Mutations in a minibinder against a RimJ/RimL family N-acetyltransferase

The target was a RimJ/RimL family protein N-acetyltransferase from Actinomycetes.

Target sequence: MSLICPGDRLETDRLVLRARSSDEAAVYRQLWTERDPRVPAHRRVDADGRPTVEEIAARIDAEAGNPGPRLLAVERKDVGDVIGYCGLTNRSDGPSDEPELAYELLRAVHGTGYATEAAAAVVAWADAAGVARLWAGVWDWNVASRRVLAKLGFRETGQVERKSVHGLSLLTVRER

Starting minibinder sequence: MKKILSLSELEKIVKDVYPNGLSEESKKEKKEEFKEYGEEEVKDYFKDQFGVDHSQINKETAKEFKEWLLKYVSQ

All structures and binding outcomes described here were computed, and none was measured.

The first trial changed E to I at binder positions 25 and 29, E to D at position 40 and F to N at position 50, and gave a large predicted loss of binding. In the starting design, E40 had formed a salt bridge with target R162, while F50 lay against target R50. The shorter aspartate and the missing ring may have weakened these contacts, but the variant could not be placed reliably on the target. The starting sequence remained the working design.

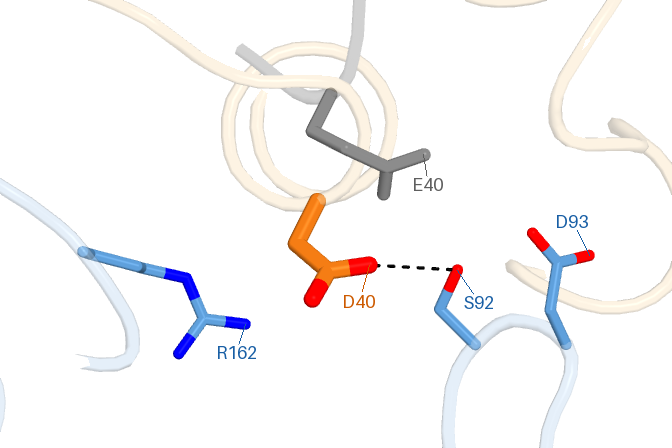
E to D at position 40 near target S92, D93 and R162, with the old side chain gray, the new one orange and target residues blue. Each close-up shows one of several predicted models, with close polar atoms joined by dashes; the description keeps to bonds found in a majority of the models.

Changing S to H at position 23, D to W at position 44 and D to Y at position 48 was predicted to impair binding severely. Binder S23 had hydrogen-bonded to target D48, and the two binder aspartates had met target H42, with D44 also pairing with target R162. Bulky rings may have crowded this polar patch, although no dependable complex emerged to show it.

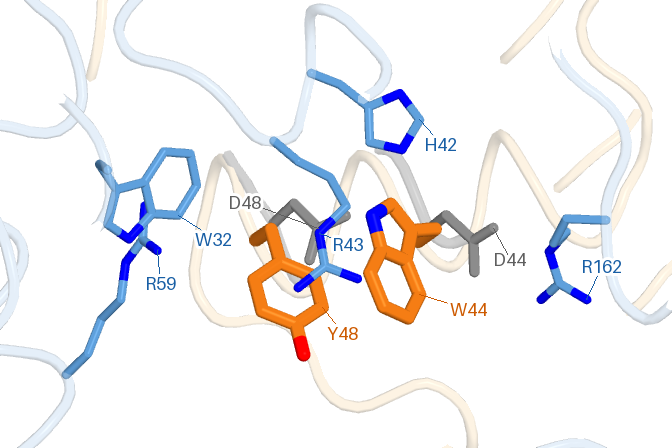
D to Y at position 48 and D to W at position 44, overlaid on the earlier pose near target H42, R43 and R162.

A single mutation, S to P at position 26, made the design far less likely to bind, by the model. The serine had hydrogen-bonded to target D48 from the second helix. Proline cannot donate that bond and tends to distort helices, either of which could explain why no clear binding mode was found.

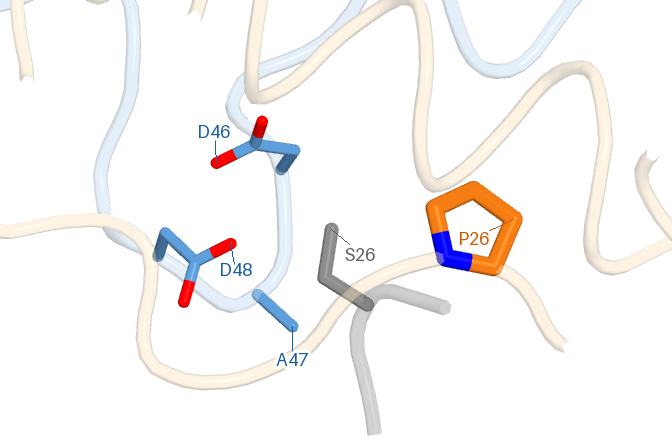
S to P at position 26, overlaid on the earlier pose near target D46, A47 and D48.

The fourth trial combined E to Y at position 25, E to D at position 40 and D to I at position 48, and was expected to reduce affinity sharply. Isoleucine could not reproduce the aspartate's hydrogen bond to target H42. With the binder's placement uncertain and two other contact residues altered, that was only one possible cause.

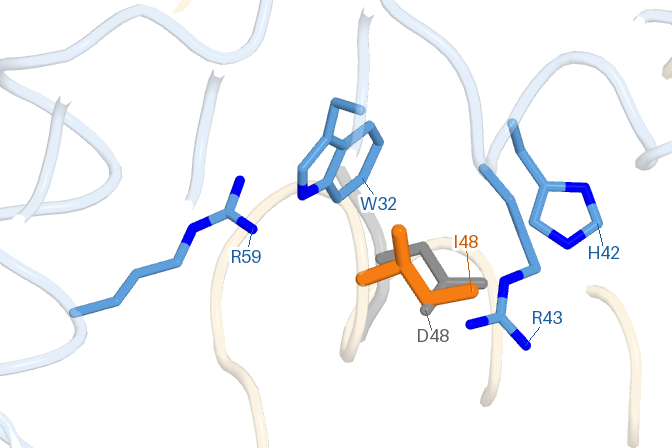
D to I at position 48, overlaid on the earlier pose near target H42, R43 and R59.

Mutating S to N at position 23, E to K at position 29 and F to W at position 50 produced a large predicted loss. E29 had only grazed the target, whereas S23 had bonded to target D48 and F50 had rested on target R50. No trustworthy arrangement was obtained, and the three effects could not be separated.

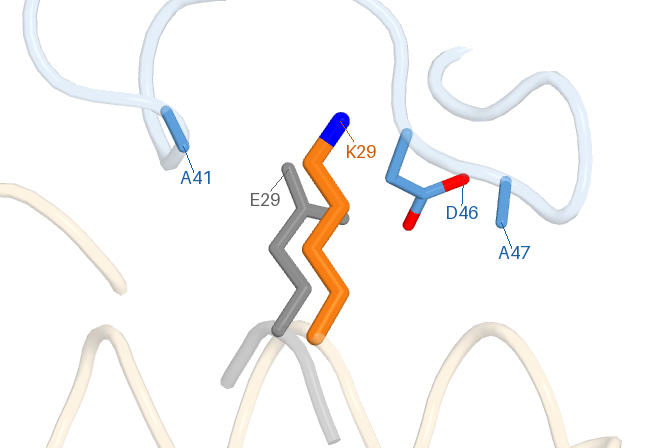
E to K at position 29 near target A41, D46 and A47.

With K to H at position 2, S to K at position 23, S to H at position 26 and E to R at position 29, the design was predicted to bind much more weakly. Both serines that bonded to target D48 were gone, and the binding mode was unresolved. Added positive charge apparently could not stand in for small hydrogen-bonding side chains beside this acidic loop.

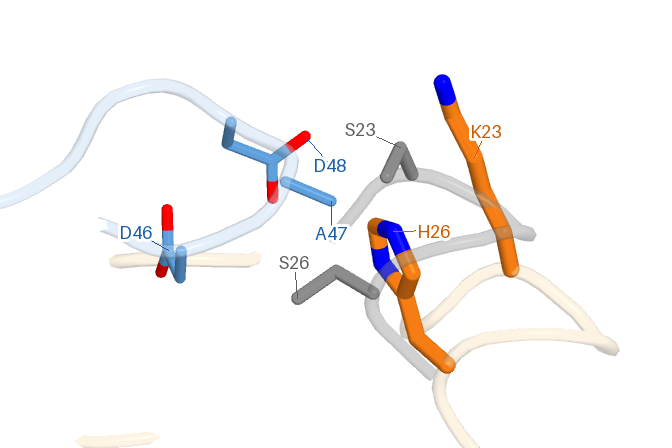
S to H at position 26 and S to K at position 23 near target D46, A47 and D48.

The seventh trial, Y to E at position 18, L to F at position 22 and Q to M at position 49, was predicted to impair binding. Y18 had hydrogen-bonded to target D46 and R50, whereas glutamate brought a probably repulsive charge near target D48. Methionine nestled against target W32, H42, R50 and P51 but lacked the glutamine's side-chain hydrogen bonds. Position 22 stayed peripheral.

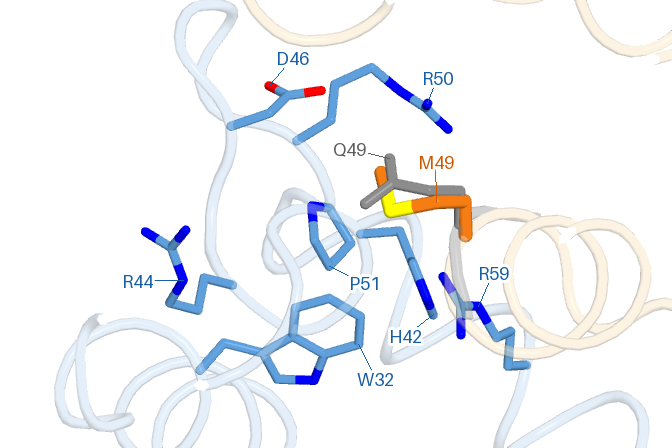
Q to M at position 49 near target W32, H42, R50 and P51.

Changing V to D at position 17, E to W at position 25 and G to D at position 51 left the design much less likely to bind, by the model. V17 had leaned on target R50 and E25 on target A47. Although the new aspartates replaced residues near target arginines, no convincing complex formed, and the cause remained unclear.

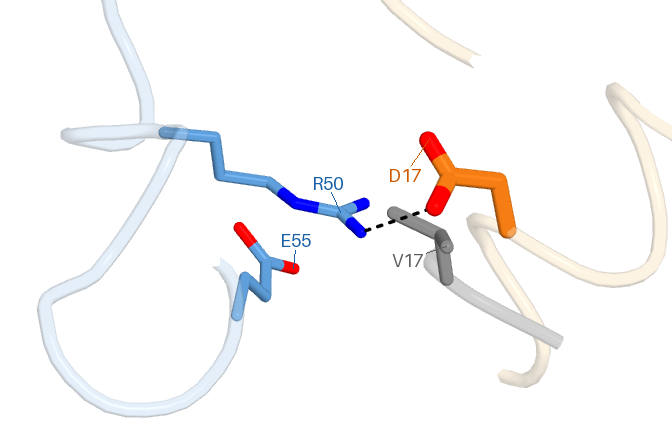
V to D at position 17 near target R50 and E55.

V to L at position 17, alone, left predicted binding essentially unchanged. Leucine lay against target R50 as valine had, suggesting room for a somewhat larger nonpolar side chain. The mutation was not kept.

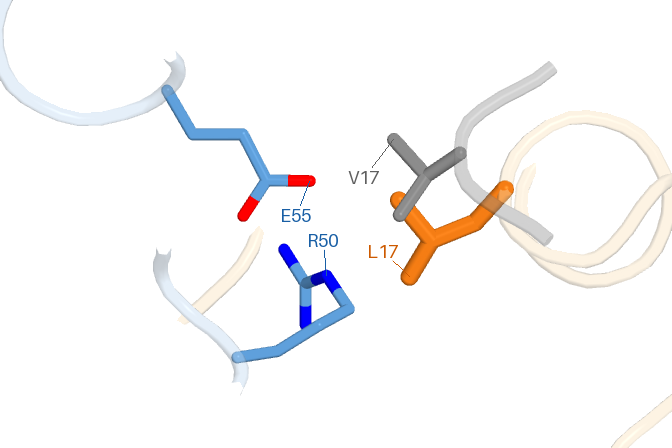
V to L at position 17 near target R50 and E55.

Y to F at position 18 was expected to reduce affinity. The ring still touched target R50, but the hydrogen bonds to target D46 and R50 disappeared. Because only a hydroxyl had been removed, this trial pointed to that group as a useful anchor on the target's charged loop.

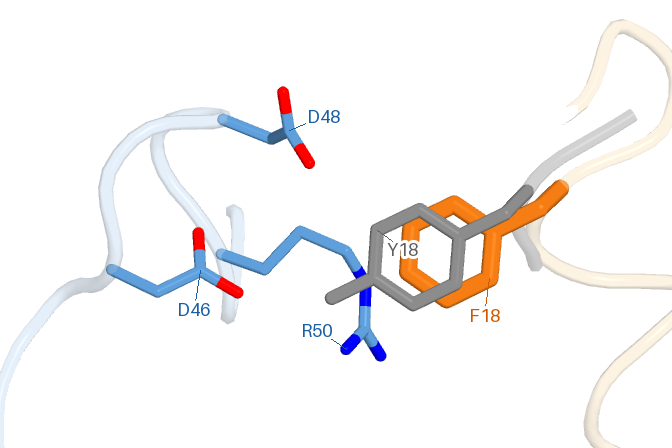
Y to F at position 18 near target D46, D48 and R50.

The eleventh trial joined Y to F at position 18 with S to N at position 23, K to R at position 30 and E to G at position 40, for a predicted loss. Besides the tyrosine's hydrogen bonds, the binder gave up those from S23 to target D48 and its salt bridges to target D46 and R162. New bonds to the backbone of target A41 and K163 seemingly did not compensate.

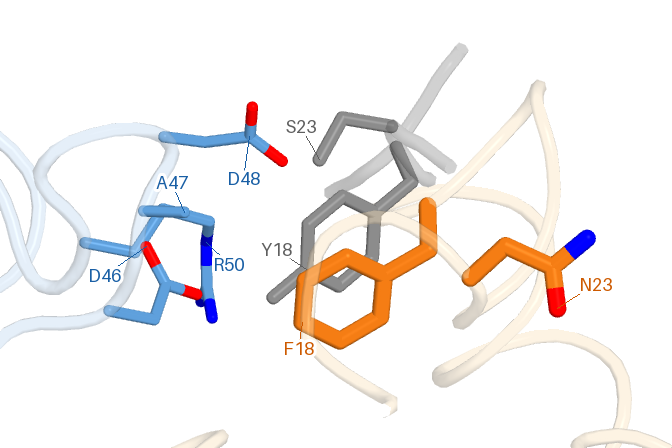
Y to F at position 18 and S to N at position 23 near target D46, D48 and R50.

H to Y at position 54 was predicted to improve binding, and the variant became the working design. Both rings rested on target S92, so the immediate contacts did not explain the gain. In later designs Y54 also reached target R91 and hydrogen-bonded to target R162, hinting that its length and hydroxyl suited this site.

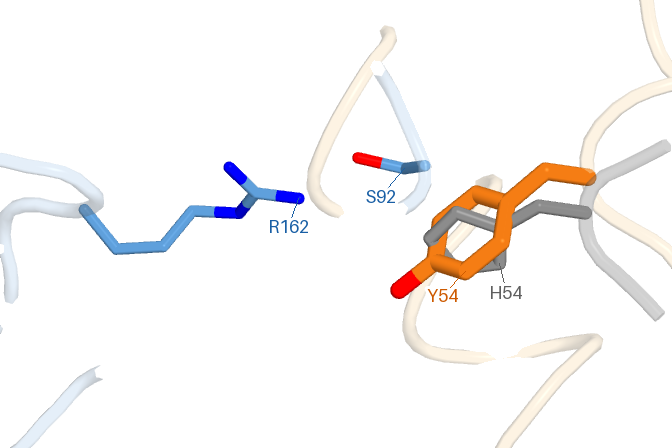
H to Y at position 54 near target S92 and R162.

On that background, K to Y at position 30, D to A at position 48 and Q to R at position 49 gave a large predicted gain. Y30 traded the lysine's salt bridge with target D46 for packing against target A41 and H42. R49 now paired with D46 and hydrogen-bonded to the backbone of target H42, R44 and R50, as a long, positive side chain with several donors can. Alanine kept only a backbone bond to target R59. The arginine offered a plausible explanation, but no mutation was tested alone. All three were carried forward.

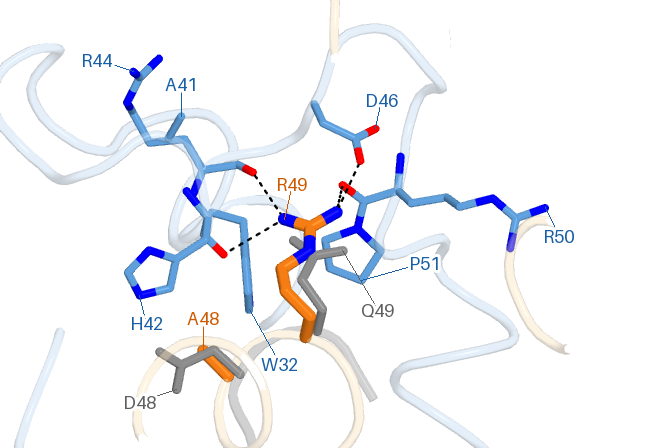
Q to R at position 49 and D to A at position 48 near target H42, R44, D46 and R50.

The next trial changed A to K at position 48, R to I at position 49 and Y to F at position 54, and was predicted to impair binding greatly. Lysine put a positive charge beside target R43, isoleucine abolished the salt bridge to target D46, and phenylalanine lost the hydrogen bond to target R162. Any of these could have contributed, and the working design stood.

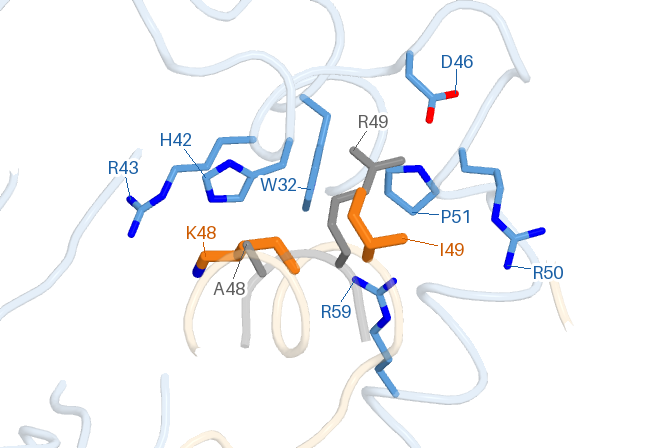
R to I at position 49 and A to K at position 48 near target H42, R43 and D46.

V to A at position 17, S to T at position 26 and K to L at position 35 together made little difference to predicted affinity and were not adopted. Alanine retained the backbone bond to target R50, threonine touched target D46 and bonded to target D48, and position 35 stayed off the interface. Lost packing by binder Y30 and R49 may have offset the threonine's new contacts.

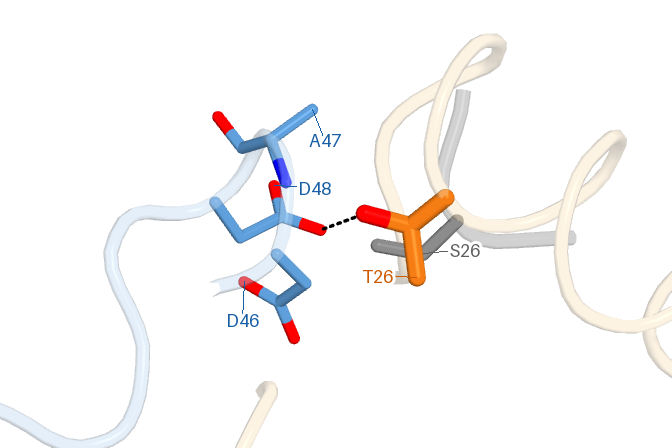
S to T at position 26 near target D46, A47 and D48.

A variant with Y to F at position 18, E to I at position 33, Y to S at position 37 and R to N at position 49 was predicted to bind far more weakly. Target D46 lost its bonds to binder positions 18 and 49, isoleucine dropped the glutamate's bond to the backbone of target A41, and serine no longer reached target H42. The loss probably reflected several polar anchors going at once.

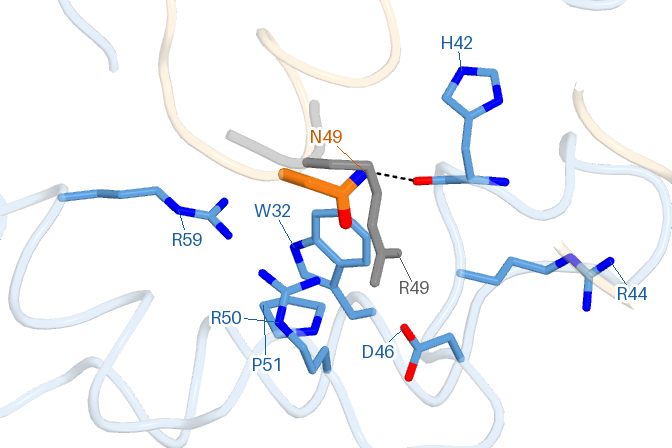
R to N at position 49 near target H42, D46 and R59.

Combining V to A at position 17, L to M at position 22, Y to F at position 45 and L to F at position 69 was expected to enhance affinity, and all four entered the working design. A17 kept the backbone bond to target R50, F45 lay against target H42 as tyrosine had, M22 only brushed target D48, and F69 made no lasting target contact. These contacts explained little. Binder S26 gained bonds to the backbone of target A47 and D48, so repacking within the binder may have seated its second helix better.

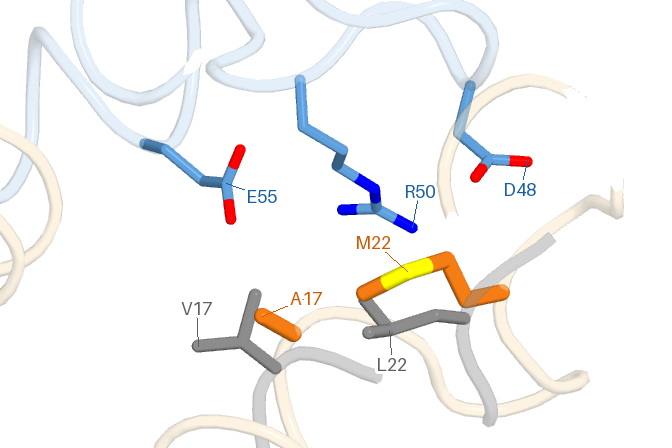
V to A at position 17 and L to M at position 22 near target D48, R50 and E55.

This design was the best overall and was predicted to bind far more tightly than the start. It carried A17, M22, Y30, F45, A48, R49, Y54 and F69.

Final sequence: MKKILSLSELEKIVKDAYPNGMSEESKKEYKEEFKEYGEEEVKDFFKARFGVDYSQINKETAKEFKEWFLKYVSQ

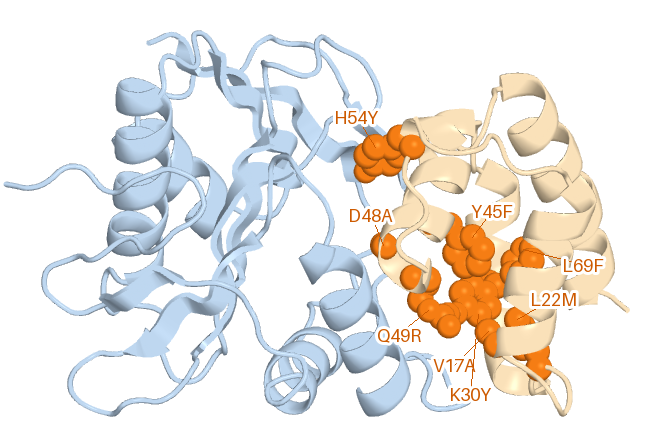
The final complex, with the target pale blue, the binder pale orange and side chains that differ from the start as orange spheres.

The predictions favored a binder that surrounded the target loop from D46 to R50 with hydrogen-bond donors: tyrosine at 18, small hydroxyl-bearing residues at 23 and 26, and arginine at 49 to pair with target D46. That arginine arrived together with tyrosine at 30 and alanine at 48. Aromatic rings at binder positions 30, 37 and 45 enclosed target H42, acidic residues at 33 and 44 met target arginines, and tyrosine was preferred to histidine at 54, beside target S92 and R162. Position 17 tolerated alanine, valine or leucine.

The predictions disfavored removing the hydroxyl at binder position 18 or placing proline at 26. On the less direct evidence of combined mutations, they also argued against an acid at 18, larger residues at 23, lysine or bulky side chains at 48, shortening E40, and exchanging R49 for isoleucine or asparagine.